# Antibody design against a DinB superfamily protein

Target, a DinB superfamily protein from Bacteroidota: MTTEFTQLFSRDLDRLQAEIQAFRKESNLWMTKGDIKNSAGNLCLHLMGNLRTYIGRNMGSYAYVRDRDAEFALKDIPAEIVLNQIKETKALVVATLTQMAPEDLEAPHKEEVFGYAMSNRYFLLHLLAHLSYHLGQINYLRRVLEE

Starting antibody Fv: VH: EVQLVQSGPELKKPGASVKVSCKASGYADDDYNMNWVRQAPGQGLEWMGWILVIFGEITYADDFKGRFVFSLDTSVSTAYLQISSLKAEDTAVYYCERTNGVSNWGQGTLVTVSS VL: DIQVTQSPSSLSASVGDRVTITCITSTDIKKSLNWYQQKPGKVPKLLISGADTLRPGVPSRFSGSGSGTDFTLTISSLQPEDVATYYCLQASREGSTFGQGTKVEIK

Structure prediction before any mutation:
């Protein structure tokens, strides 16, 4: 099952890279429209913080101090910097997942993120769904802003 | 930091309905679990249920299946508890609690049901 | 729903005393038990998650232990600011259940 997780997270992080690269106007990364609360850039920072924390730090051995406030408050970061951070996050995720033994998947996640216990396997399924959810938001926001 | 601000106290008659609101400030992140907890005067805490906001997954405690309805308006970061056909035993403080690695509680909403 | 029995319902102890509060569940919940503190007139506060994980900012005199069906919250040296009602919460994806609470007072 770690092979499937590695493949799917790699696929979707490559898609995130492509979605950020597809913005024709870099400033649109940091814009919203209507009742939309989060820019594509902020959703991307959030995804990177989320995956670095819950996969890299919690399931692996990587040191990371998350700043969730900054994920949603930072603006106008150059696209090149964002793209490099996606690349680093992908490397971290792949390295962590390829090192996991099958019994590590069934172990409870170190943190009760939603106030209850989950296996690492269940939480990885949640995190993959979460990544895909925000990918869809980023794709549509880009298309709305750049029509 | 996330803060949860709940709507003000309510005085209702039996048979009426009430809608308690719980507005989150700070983050615009929908990946959290919102719990509803009841505390009758002088009594302990009673878990009513939760909603996993990002996916709209709702679980009610057995005693709260029916007259109690959780809902969301994510455009204004607000969760709602609606109680229909109010009874005197529904008199309590109703708390919302948000969990996403950190636990944050609303200040509570007193609902009083008396004739 | 899982049944949770918390004991004692109340206790009085002196400053510096070791205090122990117990929760017993009707089924094996592994380590899926949390401890909350509610001071008079205040909202509840999470102290311990996952049976034994102390939350940031919580004093080290608080500790949790247990697995399966038997769980314990310990205050190693009771302080005046620890006057509160303490609740355990069994929590799972299928739902949660609070214990009935333990009121802790200073003699």
């Amino acid at each position: 099952m770690t092979t499937e997780f590695t493949q799917l997270f790699s696929r979707d992080l490559d898609r995130l890279q492509a979605e950020i690269q597809a913005f024709r106007k870099e400033s649109n990364l940091w814009m919203t429209k209507g009742d939309i609360k989060n820019s594509a850039g902020n959703l991307c920072l959030h995804l990177m913080g989320n995956l670095r924390t819950y996969i890299g730090r919690n399931m692996g051995s990587y040191a990371y101090v998350r700043d969730r406030d900054a994920e949603f408050a930072l603006k106008d970061i150059p696209a090149e910097i964002v793209l490099n951070q996606i690349k680093e996050t992908k490397a971290l995720v792949v390295a962590t997942l390829t090192q996991m033994a099958p019994e590590d998947l069934e172990a409870p996640h170190k943190e009760e993120v939603f106030g209850y216990a989950m296996s690492n396997r269940y939480f990885l399924l949640h995190l993959l769904a979460h990544l895909s959810y925000h990918l869809g938001q980023i794709n549509y926001l880009r298309r709305v802003l750049e029509e | 930091e996330v803060q949860l601000v709940q709507s003000g106290p309510e005085l209702k008659k039996p048979g009426a309905s009430v809608k308690v609101s719980c507005k989150a400030s700070g983050y615009a992140d929908d990946d959290y679990n919102m719990n509803w907890v009841r505390q009758a005067p002088g009594q302990g805490l009673e878990w009513m249920g939760w909603i996993l906001v990002i996916f709209g997954e709702i679980t009610y405690a057995d005693d709260f299946k029916g007259r109690f309805v959780f809902s969301l308006d994510t455009s204004v970061s607000t969760a709602y508890l609606q109680i229909s056909s109010l009874k005197a035993e529904d008199t309590a403080v109703y708390y919302c609690e948000r969990t996403n690695g950190v636990s944050n509680w609303g200040q509570g909403t007193l609902v009083t049901v008396s004739s | 729903d899982i049944q949770v029995t918390q004991s004692p319902s109340s206790l009085s102890a002196s400053v510096g005393d070791r205090v122990t509060i117990t929760c017993i569940t009707s089924t094996d919940i592994k380590k899926s038990l949390n401890w909350y503190q509610q001071k008079p007139g205040k909202v509840p506060k999470l102290l311990i998650s996952g049976a034994d994980t102390l939350r940031p900012g919580v004093p080290s005199r608080f500790s949790g232990s247990g697995s399966g069906t038997d769980f314990t919250l310990t205050i190693s040296s009771l302080q005046p600011e620890d006057v509160a009602t303490y609740y355990c919460l069994q929590a799972s994806r299928e739902g949660s259940t609070f214990g009935q609470g333990t009121k802790v007072e200073i003699k």

The site combines a target loop, E111 to A117, with a helical surface bearing H126, A129, H130 and Y133. Target K37, N38, Y54, R68 and F72 also contribute. Antibody residues are marked heavy or light and numbered sequentially along each chain.

Every structure and change in binding described here is computed, not measured. Each variant is built on, and compared with, the best design so far, called the working design.

## The light chain and the target loop

Q: Light S32, in CDR-L1, only grazes target E112 and A117. What does S32L do?

A: Computed binding goes down. Leucine packs on target A117, while heavy N100 loses its hydrogen bond to target R68. These changes do not clearly explain the drop.

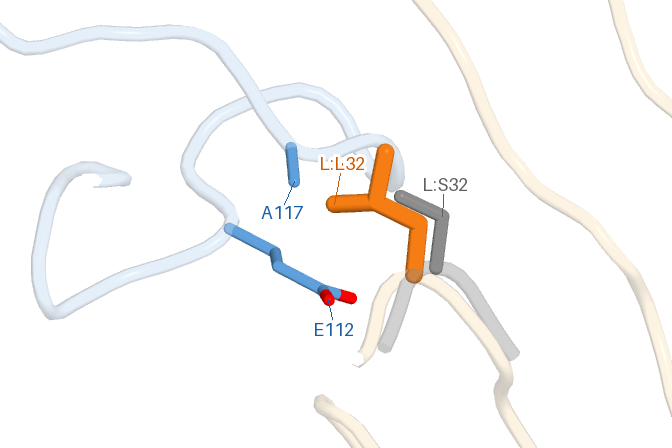
Light S32L beside target E112 and A117, with the old side chain gray, the new one orange and target residues blue. Here and below, any dashes link polar atoms that lie close in one sampled model; a bond that most other predictions lack is treated as absent in the text.

Q: Heavy G101, in CDR-H3, forms a backbone hydrogen bond with target V113. In CDR-L3, light A91 rests on target Y116 and light S92 brushes it. How does heavy G101M with light A91V/S92L fare?

A: It ranks lower. Methionine keeps the backbone bond and packs on target E111 and V113, valine adds target G115, and leucine stays peripheral. Heavy N33 loses its packing on target F114. The combined bulk may shift the loop, but no single mutation can be blamed.

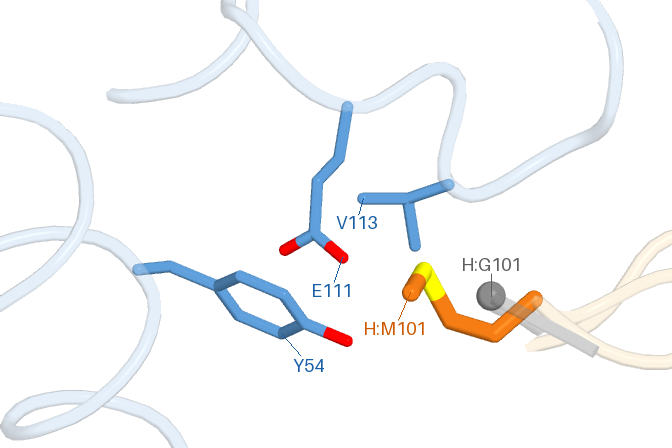
Heavy G101M with target Y54, E111 and V113.

Q: What if light S32, at the fringe of target E112 and A117, takes a charge through S32D?

A: Predicted affinity holds steady. Aspartate sits near the like charge of target E112, perhaps with enough water around it to soften the repulsion.

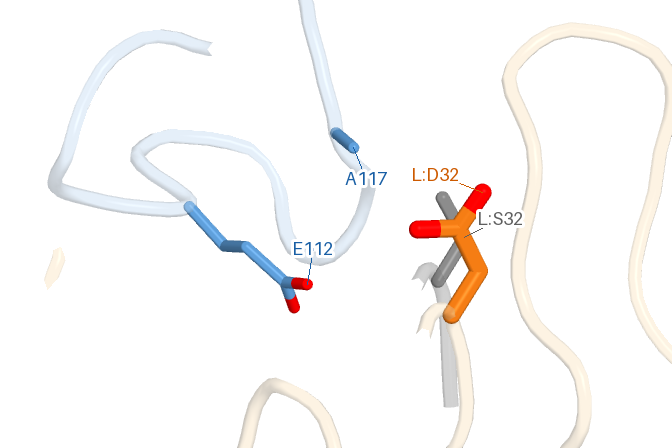
Light S32D with target E112 and A117.

Q: Light R93, in CDR-L3, lies against target Y116 and Y122 and hydrogen-bonds to Y122. What follows from R93I?

A: The ranking is about the same. Isoleucine packs on both tyrosines and target M118, and light A91 gains a backbone bond to target A117. New contacts may offset the lost hydrogen bond. The starting design remains the working design.

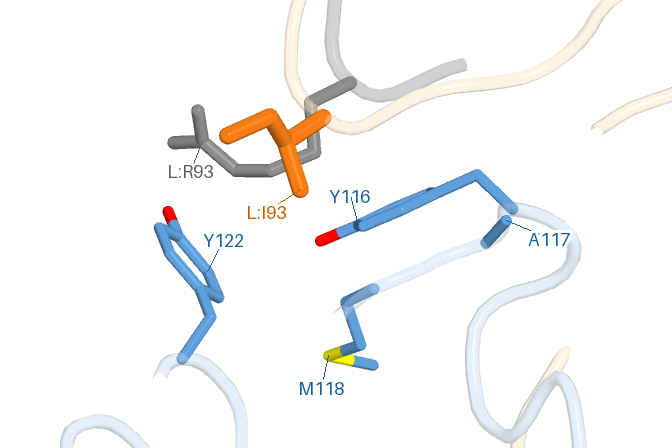
Light R93I with target Y116, A117, M118 and Y122.

## The heavy chain at the target histidines and F114

Q: Heavy D31, in CDR-H1, packs on target F114 and H130 and hydrogen-bonds to target H126. What happens with D31N?

A: Computed binding goes down sharply. Asparagine keeps those contacts, though heavy N33 stops packing on target F114. Since the shape hardly changes, the negative charge probably matters beside the histidines.

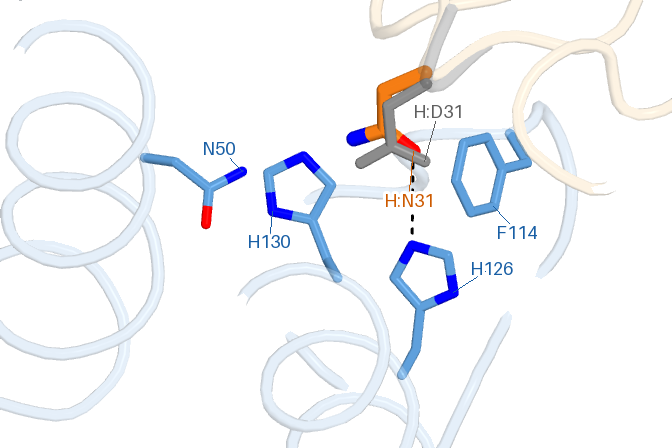
Heavy D31N with target N50, F114, H126 and H130.

Q: And if the same heavy aspartate, among target F114, H126 and H130, is mutated by D31T?

A: This variant is expected to be a much weaker binder, and it cannot be placed reliably on the target. Threonine also lacks the charge, which fits a need for the carboxylate.

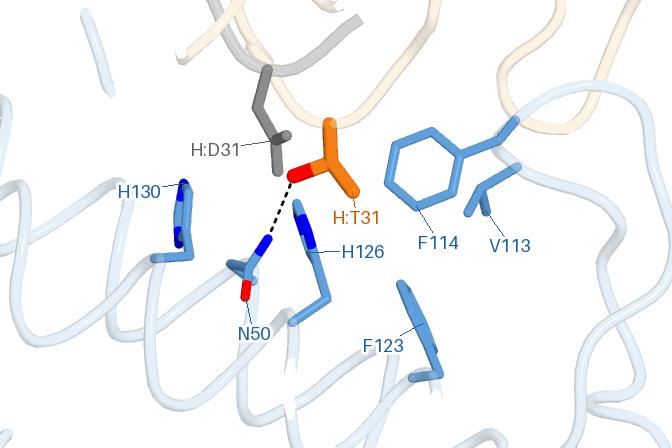
Heavy D31T with target N50, V113, F114, F123, H126 and H130.

Q: Heavy F55, in CDR-H2, lies on target H126, A129 and Y133. What is the effect of F55Y?

A: Predicted affinity decreases. Tyrosine only skims the helix, and heavy D31 trades its contacts with target F114, H126 and H130 for a salt bridge to target R68. The added hydroxyl may keep the ring from seating, disturbing the aspartate too.

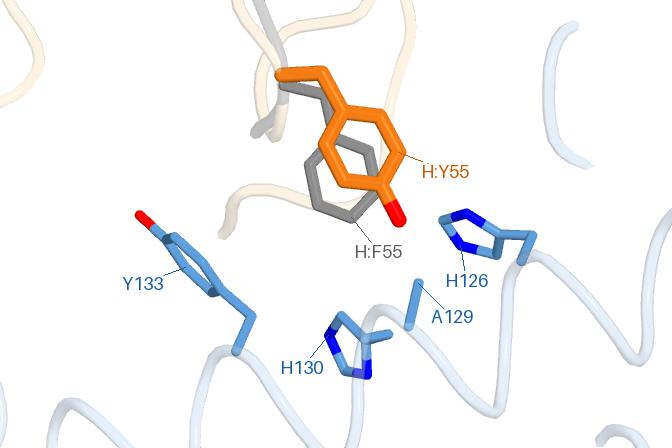
Heavy F55Y with target H126, A129, H130 and Y133.

Q: In CDR-H1, heavy A28 touches target K37 and bonds through its backbone to target N38, while heavy N33 packs on target F114 and bonds to its backbone. Heavy G101 pairs with target V113. How does heavy A28P/N33G/G101D compare?

A: It ranks lower. Proline keeps only the N38 bond, and glycine nearly loses F114. Aspartate exchanges the V113 bond for one to target Y54 and sits near negative target E111. Lost loop contacts and repulsion are both plausible causes.

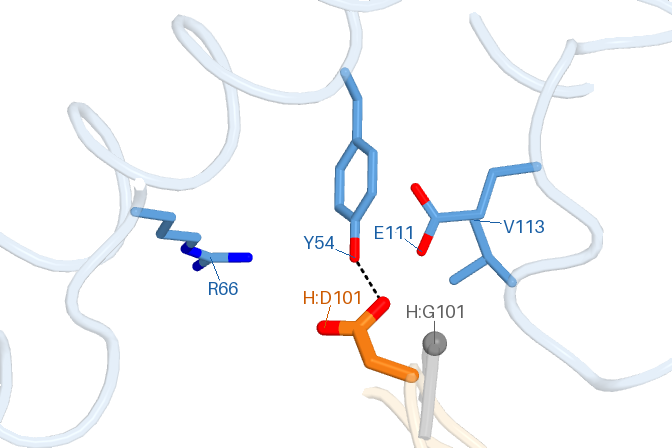
Heavy G101D with target Y54, R66, E111 and V113.

Q: Heavy N33 holds target F114, heavy F55 covers the helix around target A129, and light S32 grazes the loop. What comes of heavy N33Y/F55I with light S32N?

A: Computed binding goes down steeply, and the modelled complex is too uncertain to show contacts. Altering both heavy contacts may be too disruptive, but the mutations cannot be separated. The working design is unchanged.

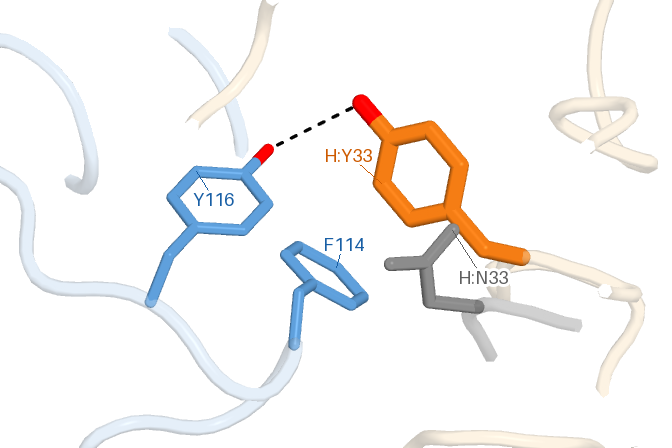
Heavy N33Y with target F114 and Y116.

## Around CDR-H3

Q: Heavy T99, in CDR-H3, packs on target F114. What does T99I do?

A: Predicted affinity increases, and this becomes the working design. Isoleucine covers target F114 and G115, and heavy R98 no longer sits close to the like charge of target R68. A fully nonpolar side chain probably suits the phenyl ring better than threonine's hydroxyl.

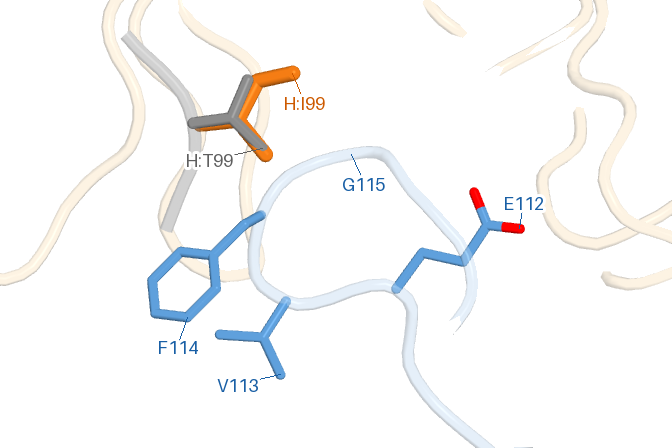
Heavy T99I with target E112, V113, F114 and G115.

Q: Light N34, in CDR-L1, hydrogen-bonds to target E112 and the backbone of target G115. How does N34Q fare?

A: Computed binding hardly moves, and the mutation is not kept. The longer amide retains only the E112 bond, suggesting that the G115 bond adds little.

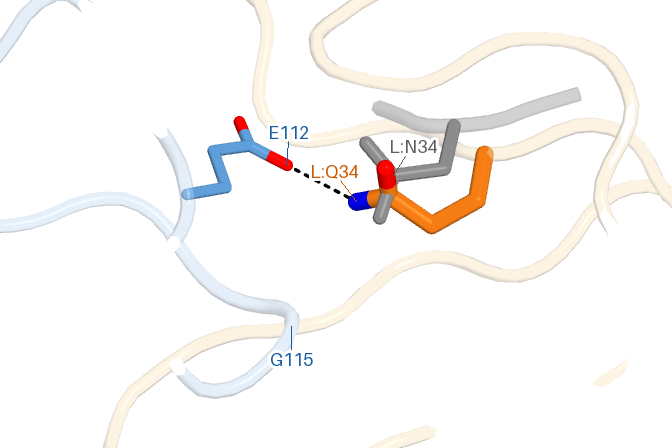
Light N34Q with target E112 and G115.

Q: Heavy N100, in CDR-H3, hydrogen-bonds to target R68. What about N100L?

A: The variant is expected to be a stronger binder, so N100L joins T99I in the working design. Leucine packs against target R68, while heavy A28 leaves target K37. Arginine offers nonpolar surface as well as charge, and covering it may be worth more than a hydrogen bond that competes with water.

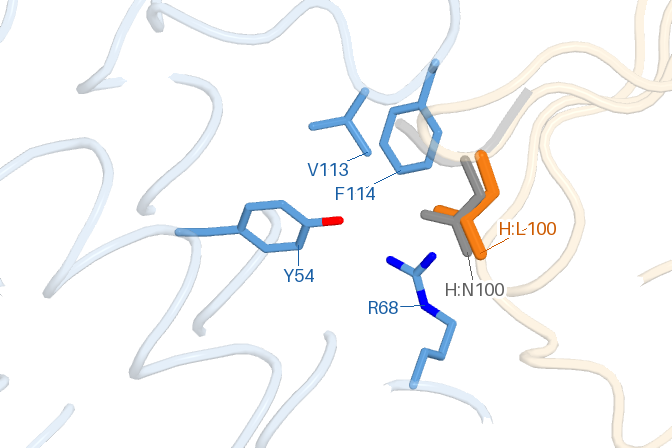
Heavy N100L with target Y54, R68, V113 and F114.

## The heavy loops across the site

Q: Heavy F55 still rests on target H126, A129 and Y133. What happens with F55T?

A: Predicted affinity decreases greatly. Threonine makes no lasting contact, heavy D31 loses target H130, and heavy L100 loses target R68. Heavy D30 gains polar contacts with target H46, R68 and H130, but these apparently cannot replace the ring.

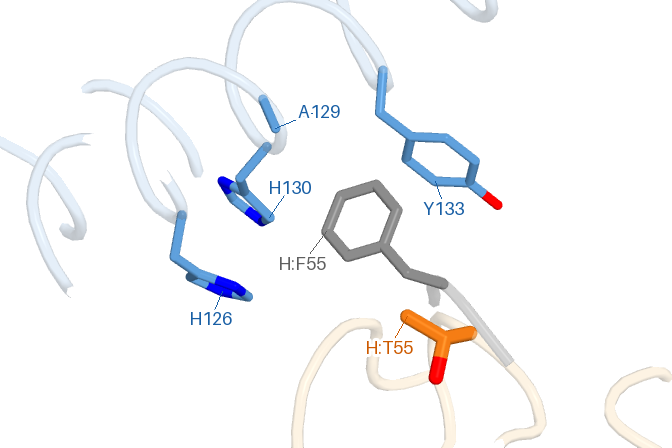
Heavy F55T with target H126, A129, H130 and Y133.

Q: Heavy I54, in CDR-H2, packs on target Y133, heavy G101 bonds to the backbone of target V113, and light S92 brushes target Y116. How does heavy I54L/G101N with light S92V compare?

A: It ranks higher, and all three mutations enter the working design. Leucine stays on Y133 and valine remains peripheral. Asparagine keeps the backbone bond and adds hydrogen bonds to target Y54, R68 and E111, while light R93 regains its bond to target Y122. The new bonds may help, but the gain belongs to the set.

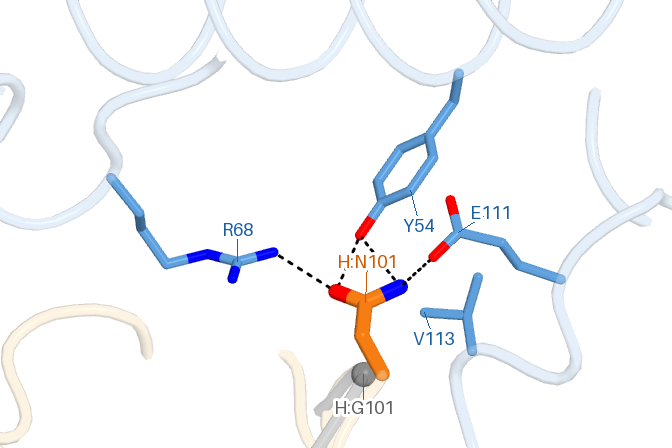
Heavy G101N with target Y54, R68, E111 and V113.

Q: Heavy N101 now bonds to target Y54, R68, E111 and V113. What is the effect of N101L?

A: Computed binding is essentially level, and asparagine stays. Leucine keeps the backbone bond and packs on target E111 and V113. Packing seems able to stand in for the side-chain hydrogen bonds.

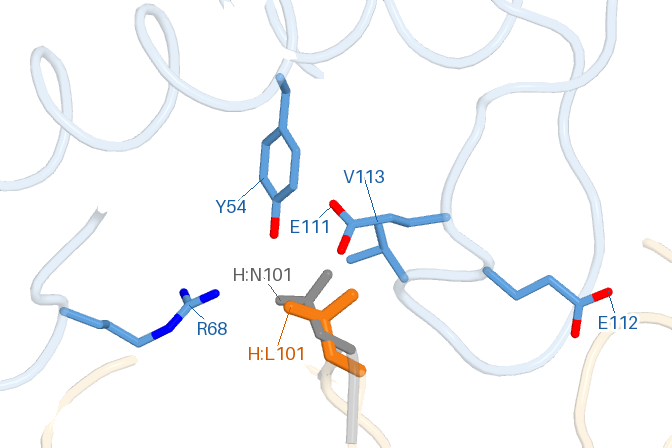
Heavy N101L with target Y54, R68, E111, E112 and V113.

Q: Heavy L54 sits against target Y133. What does L54W do?

A: It ranks far lower. Tryptophan spreads over target H126, A129, H130 and Y133, while heavy F55 loses H126 and A129. The large ring probably displaces a neighbour better suited to that surface.

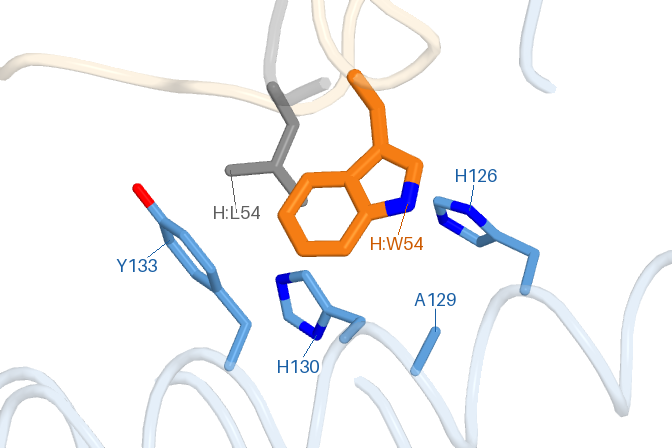
Heavy L54W with target H126, A129, H130 and Y133.

Q: Heavy A28 now touches target F72 and retains its backbone bond to target N38. How does A28P fare alone?

A: Predicted affinity is about unchanged, and alanine stays. Proline preserves both contacts, so the backbone here appears to tolerate its ring.

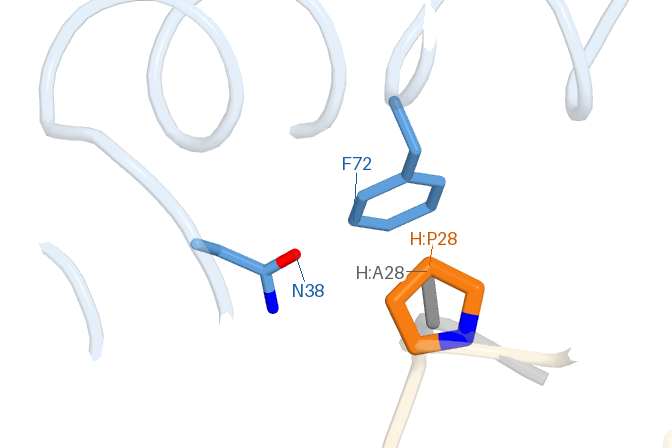
Heavy A28P with target N38 and F72.

## What this target wants

The best design carries heavy I54L/T99I/N100L/G101N and light S92V. It is expected to be a much stronger binder than the start, and its interface is modelled with confidence.

Final design: VH: EVQLVQSGPELKKPGASVKVSCKASGYADDDYNMNWVRQAPGQGLEWMGWILVLFGEITYADDFKGRFVFSLDTSVSTAYLQISSLKAEDTAVYYCERILNVSNWGQGTLVTVSS VL: DIQVTQSPSSLSASVGDRVTITCITSTDIKKSLNWYQQKPGKVPKLLISGADTLRPGVPSRFSGSGSGTDFTLTISSLQPEDVATYYCLQAVREGSTFGQGTKVEIK

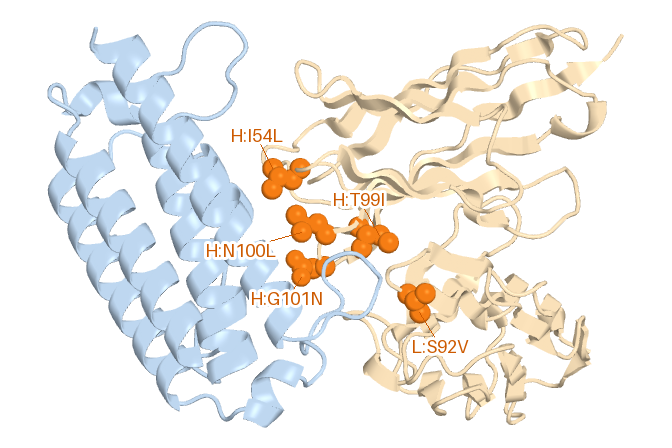
The final complex, with the target pale blue, the binder pale orange and side chains that differ from the start as orange spheres.

The predictions favor aspartate at heavy 31, beside target H126 and H130, and phenylalanine at heavy 55, on target H126, A129 and Y133. They also favor nonpolar side chains in CDR-H3: isoleucine at heavy 99 against target F114 and G115, and leucine at heavy 100 against target R68.

Heavy 54 suits a medium aliphatic side chain on target Y133. Heavy 101 accepts asparagine or leucine, both keeping the backbone bond to target V113. Heavy N33 looks worth keeping on target F114, though it is never mutated alone. Heavy 28, light 34 and light 93 each tolerate the alternative tried.

The predictions argue against removing the charge at heavy 31, putting tyrosine or threonine at heavy 55, crowding that position with tryptophan at heavy 54, or placing leucine at light 32.